Interviewer: The site on this DUF538 domain-containing protein, from Pentapetalae, is largely loops, with greasy side chains beside exposed backbone and lysines nearby. A helical minibinder has to cover the grease without leaving polar groups stranded.

The target is: MAEKEGGIVKKGHEAGLALATALLQEFELPLGLLPLADVVEVGFVRTTGYMWILQKKKVEHSFKLIGKLVSYDTEIKGYIEKQKIKKLKGVKAKELMLWPPVSEINVDQAAGKINFKSLAGITKTFPVEAFAAGQ

The starting binder is: MSERERRKKEALDEFQEILEILEMGFQRAAARFLKRNAGRGAERLQEIVQRDYIRFQRFLKRKLDAFERALNQ

How do they meet?

Designer: Binder helix 1 lies against target residues E95 to L98 and I122. Helix 2 follows target M97 to P101 and L119 to G121. Residues numbered above 90 are the target's, and the rest are the binder's. Nothing here is measured; every structure and outcome is a computed prediction. Each round edits the template, meaning the best design so far.

Interviewer: The first round pairs L19->Y with Q57->F. In which direction do they push predicted binding?

Designer: Sharply downward. Binder L19 on helix 1 only grazes target I122, while Q57 on helix 2 rests against P100, L119 and A120. With aromatic rings at both positions, the binder has no reliable placement. Crowding is plausible, but neither edit can be singled out.

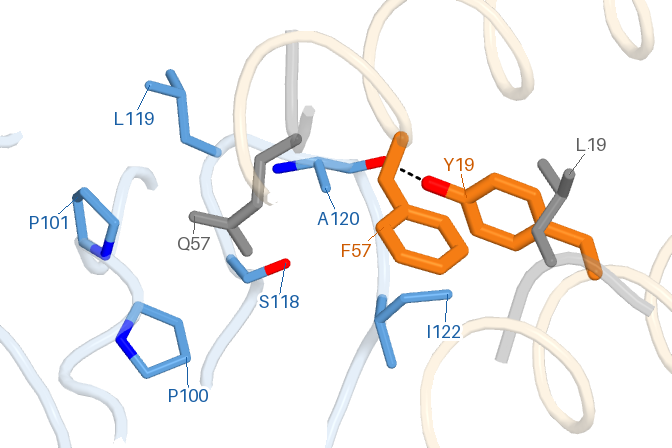
Q57->F and L19->Y near target P100, L119, A120 and I122, with old side chains gray, new ones orange and target residues blue. Each close-up shows one of several predicted models, with close polar atoms joined by dashes; some don't hold up in repeat predictions, and the text doesn't count them.

Interviewer: Would Q57->E alone leave the binder binding any differently from the template?

Designer: Yes, more strongly, by prediction. Glutamate keeps glutamine's reach, stays against target L119 and A120, and adds a hydrogen bond to the L119 backbone. Binder E23 also gains a hydrogen bond to target S118. The new polar contacts seem to outweigh losing those of position 57 with P100 and binder R58 with L119. The template now carries E57.

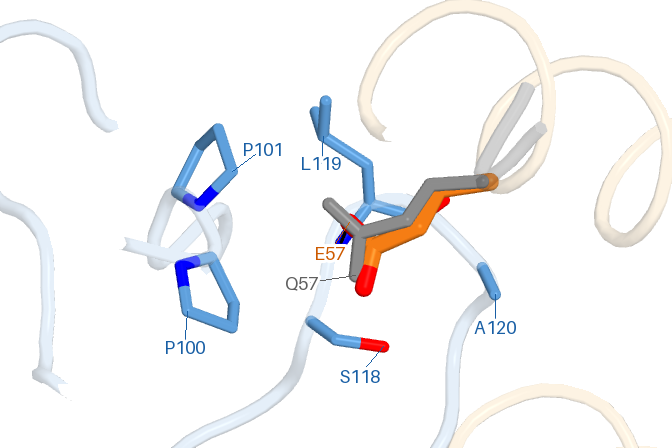
Q57->E beside target P100, S118, L119 and A120.

Interviewer: True or false: E23->Q with Y53->A makes it a weaker binder.

Designer: True, it is predicted to be far weaker, with no dependable pose. In the template, binder E23 bonds to target S118 and touches I122, and Y53 on helix 2 covers L98 and P100. One edit removes a charge and the other a broad ring, so either could be responsible.

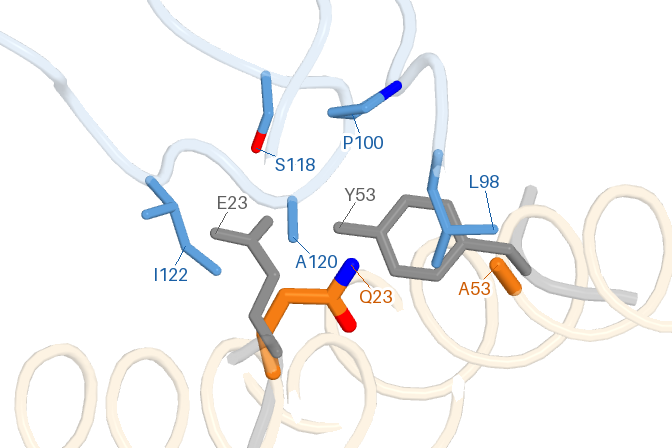
E23->Q and Y53->A with target L98, P100, S118 and I122.

Interviewer: Which way do Q46->E and E57->R move binding?

Designer: Steeply down in the prediction, and the complex becomes uncertain. Both template residues, on helix 2, hydrogen-bond to target backbone, Q46 at M97 and E57 at L119. Glutamate lacks glutamine's donor group, and arginine reverses the charge at 57 while adding length. Either bond may suffer.

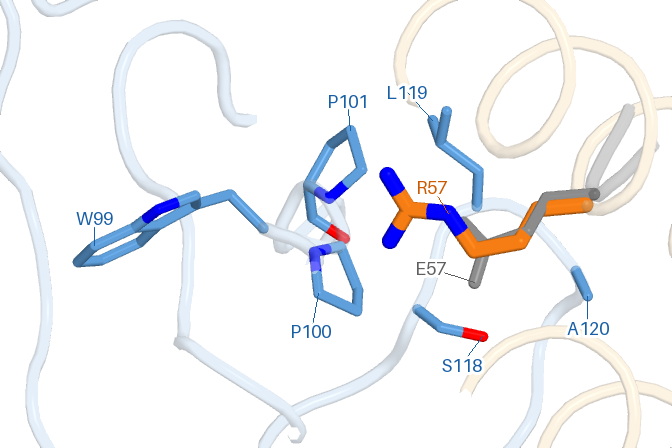
E57->R near target P100, S118, L119 and A120, with the variant laid onto the earlier design's pose.

Interviewer: Would K35->L make any difference?

Designer: Essentially none is expected. Binder K35 on helix 1 leans on target M97, and leucine does the same. The contact probably needs only a stretch of hydrocarbon, which both provide. The template keeps lysine.

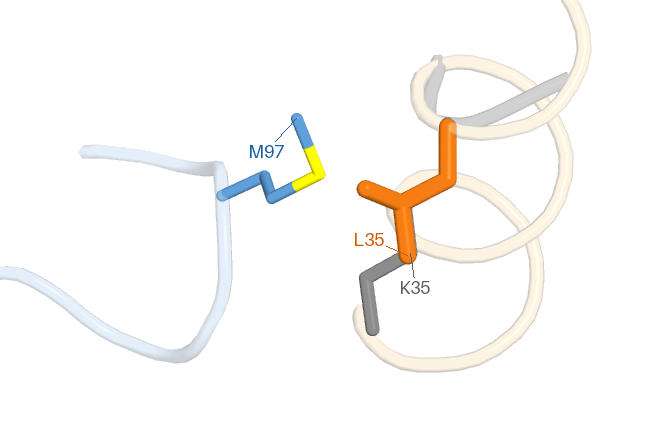
K35->L beside target M97.

Interviewer: True or false: E20->Q weakens binding.

Designer: False; predicted binding barely shifts. Binder E20 on helix 1 touches target I122 and forms a salt bridge with K124. Glutamine keeps the first contact and gives up the second, so that bridge appears to be worth little, as is common for charge pairs exposed to water. E20 stays.

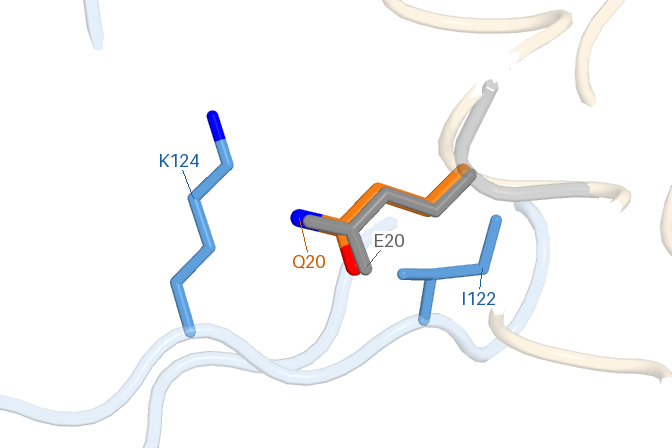
E20->Q with target I122 and K124.

Interviewer: Where does Q16->M push binding?

Designer: Nowhere; the prediction stays put. Binder Q16 on helix 1 just brushes target G121 and I122. Methionine settles properly against I122, a reasonable hydrophobic match, but the added contact brings no clear gain and the edit is not kept.

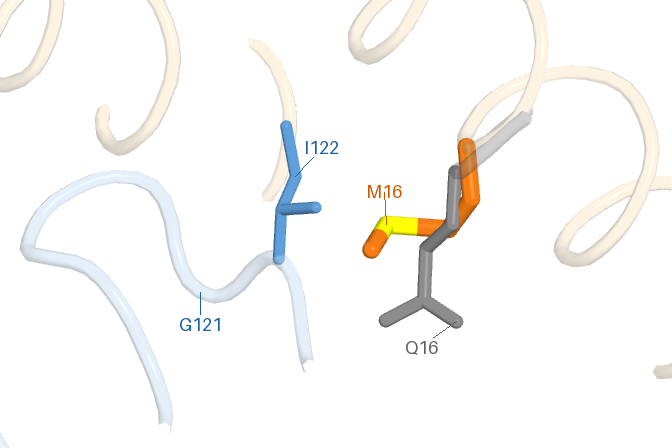
Q16->M beside target G121 and I122.

Interviewer: Would Q16->V with Y53->W bind differently from the template?

Designer: Yes, more weakly in the model. Valine scarcely reaches target I122, and tryptophan covers L98 and P100 as tyrosine does. Target S118 switches its hydrogen bond from binder E23 to E57, and binder R28 loses L96. The larger ring might shift the binder, but the two edits cannot be separated.

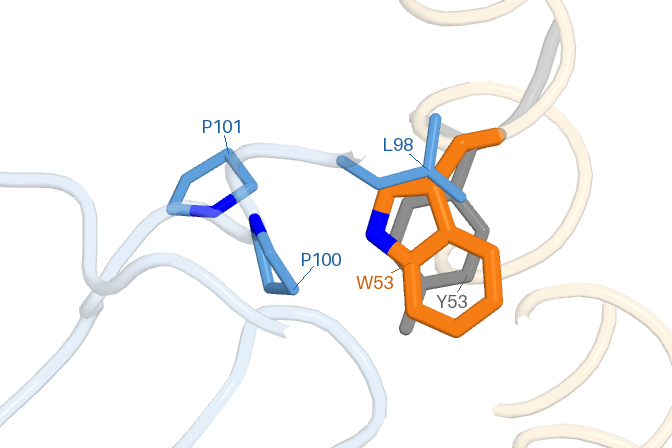
Y53->W against target L98, P100 and P101.

Interviewer: True or false: Q50->I makes a weaker binder.

Designer: True, and the predicted loss is large. Binder Q50 on helix 2 lies against target W99 and hydrogen-bonds to its backbone. Isoleucine cannot form that bond, and the binder no longer finds a convincing position. I infer that this spot needs a polar partner, despite its greasy surroundings, though the branched shape may hurt too.

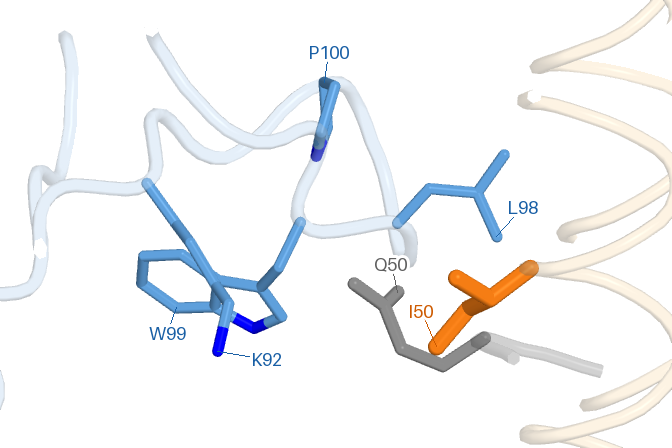
Q50->I near target K92, L98, W99 and P100.

Interviewer: In which direction does E23->K push binding?

Designer: Far downward, as modelled. In place of glutamate's bond to target S118 and contact with I122, lysine puts a positive charge close to target K124. Binder Q27 gains L96 and K61 gains I122, but E20 loses I122, A31 loses L96 and E57 loses its packing with L119. Repulsion and the missing bond probably unsettle the fit together.

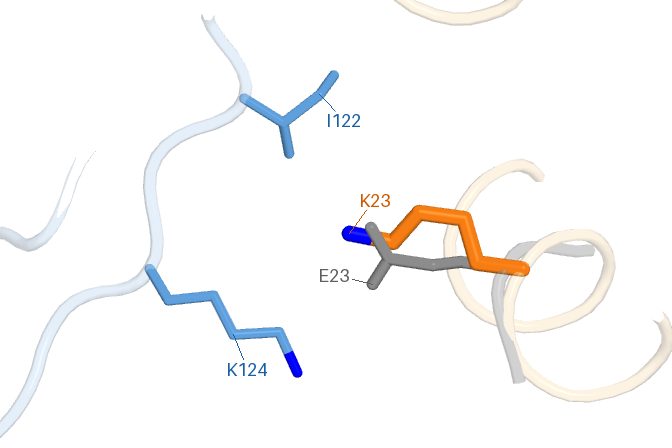
E23->K near target I122 and K124, with the old binder laid onto the new pose.

Interviewer: Would L34->Y change how it binds?

Designer: Yes, it is expected to bind more weakly. Tyrosine on helix 1 still meets target M97, as leucine does, but binder A31 and K35 both lose that methionine, while Q27 picks up L98. The ring seems to hold its own contact at its neighbours' expense.

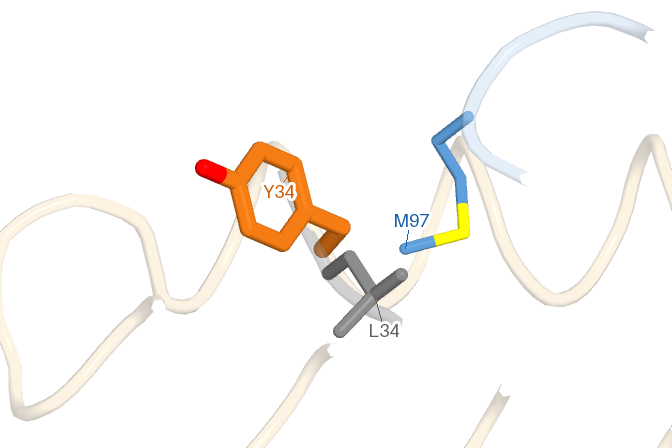
L34->Y beside target M97.

Interviewer: True or false: L19->F with E57->D weakens the binder's hold.

Designer: True, the predicted hold is much weaker. Phenylalanine loses even leucine's light touch on target I122. Aspartate, a carbon shorter than glutamate, bonds to the backbone of A120 instead of L119. Binder Q16 gains backbone bonds to A120 and G121, but E23 loses S118, and L60 and K61 leave A120. Reach may matter at 57, though the edit at 19 clouds that reading.

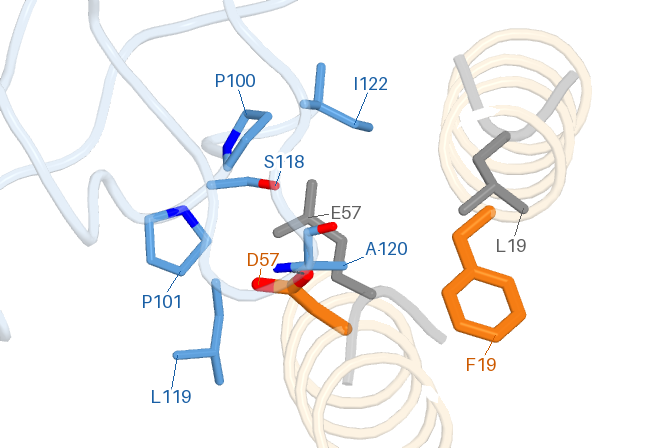
E57->D and L19->F around target S118, L119, A120 and I122.

Interviewer: Which way does L34->V move binding?

Designer: Downward, the model says. Valine still touches target M97, but as with tyrosine, binder K35 loses M97 and Q27 gains L98. Since both a larger and a smaller side chain do worse, leucine's shape probably suits the cluster around that methionine.

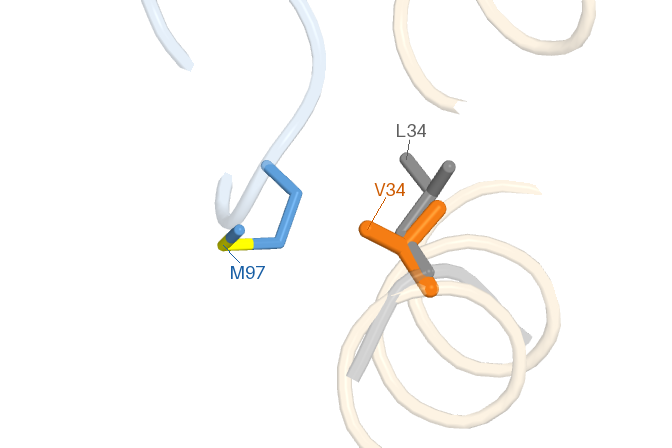
L34->V beside target M97.

Interviewer: Would L19->R leave binding any different?

Designer: Yes, weaker by prediction. Where leucine skims target I122, arginine reaches A120, resting on it and bonding to its backbone. Binder K61 loses A120, perhaps displaced by the new positive side chain. A new hydrogen bond does not guarantee a better interface.

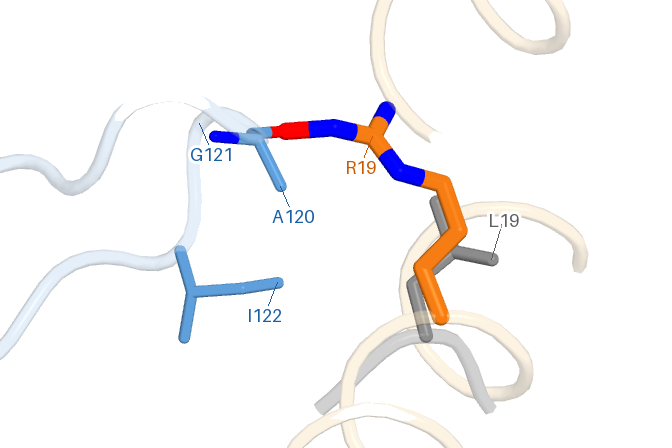
L19->R near target A120, G121 and I122.

Interviewer: True or false: A31->V makes a weaker binder.

Designer: True, far weaker in the prediction. Binder A31 on helix 1 nestles against target L96 and M97. Valine touches both too, but binder R28 loses L96, Q27 trades E95 for L98, and E23 loses its bond to S118. The extra bulk likely wedges the helix out of position, with effects well along the interface.

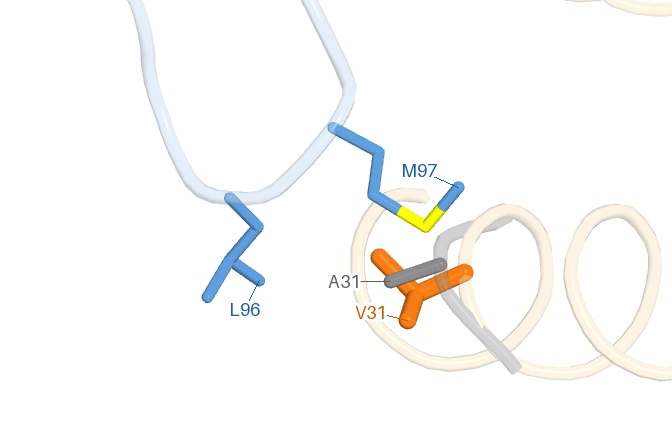
A31->V against target L96 and M97.

Interviewer: In which direction do Q46->M and K61->F push binding?

Designer: Strongly downward in the model, leaving no trustworthy pose. Methionine cannot reproduce binder Q46's hydrogen bond to the target M97 backbone, and phenylalanine sets a rigid ring where flexible K61, on helix 2, touches A120. Both replacements of Q46 accompany large losses, but each has a companion edit, so its role is only suspected.

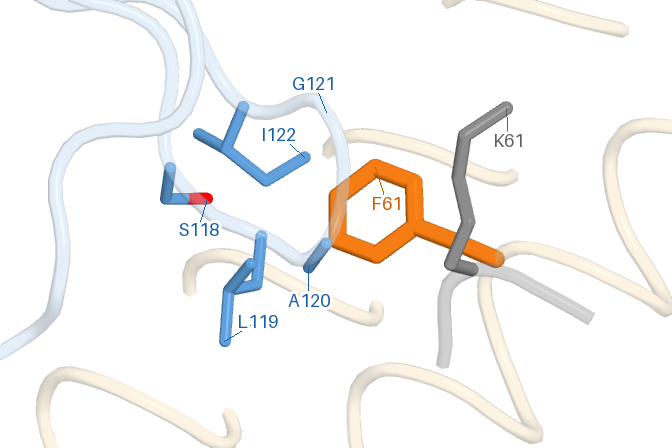
K61->F near target L119, A120, G121 and I122, with the variant laid onto the earlier design's pose.

Interviewer: Would Q16->K with R55->D bind any differently from the template?

Designer: Yes, more strongly, according to the prediction. Lysine lies against target I122, which glutamine only brushes, and binder L19 now settles on I122 too. Position 55 on helix 2 has no lasting target contact as either arginine or aspartate. Methionine at 16 also reaches I122 without a gain, so that contact alone hardly explains it; altered charge within the binder may contribute. Both edits enter the template and share the credit.

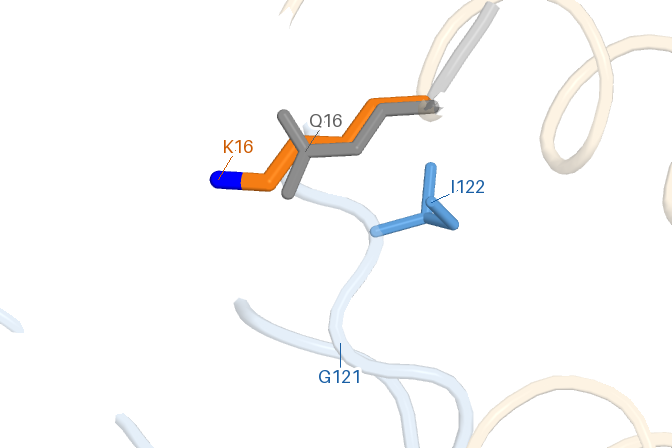
Q16->K beside target G121 and I122.

Interviewer: True or false: K63->E with A66->D weakens binding.

Designer: False; the computed binding hardly moves. Neither helix 2 position holds a contact with the target before or after, which probably explains why the added negative charge matters so little. The template is unchanged.

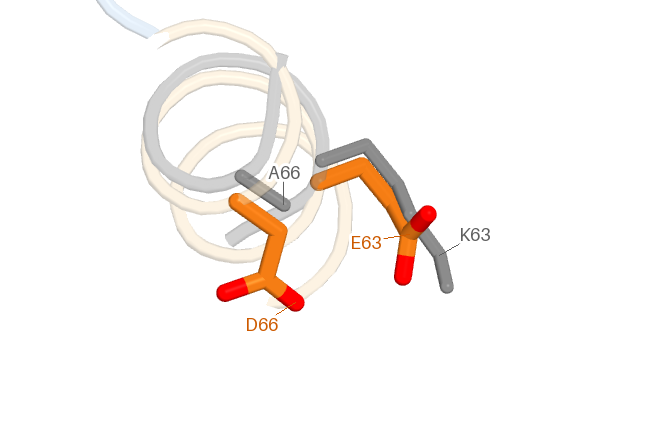
K63->E and A66->D, with no target residue close enough to be drawn.

Interviewer: Which design comes out best overall?

Designer: The one carrying Q57->E, Q16->K and R55->D. It is predicted to bind better than the start, with a confidently modelled interface.

Its sequence is: MSERERRKKEALDEFKEILEILEMGFQRAAARFLKRNAGRGAERLQEIVQRDYIDFERFLKRKLDAFERALNQ

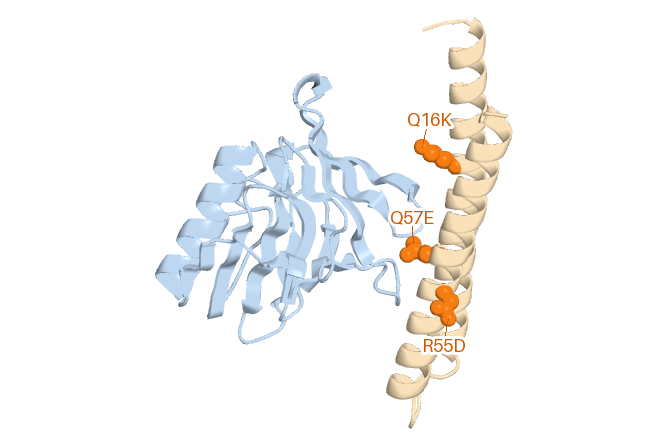
The whole final complex, with the target pale blue, the binder pale orange and side chains that differ from the start as orange spheres.

Interviewer: So what does this target want from a binder?

Designer: Along the target loop from L96 to P101, the predictions favor a close fit: small alanine at binder 31, leucine at 34, and glutamine at 50 to bond with the W99 backbone. Binder F26 and Y53 cover L98, and Q46 bonds to the M97 backbone, so they look worth keeping, though none is tested alone.

Around target S118 to K124, they favor glutamate at binder 23, bonded to S118, and at 57, against L119 and A120, although E57's backbone bond does not persist in the final model. Binder K16, L19 and E20 gather around I122, with K16 favored in company with D55.

The edits tried at 20, 35, 63 and 66 are tolerated. The predictions argue against extra bulk at 31, resizing 34, arginine at 19, a positive charge at 23 beside target K124, and trading the backbone-bonding glutamine at 50 for a hydrophobic side chain.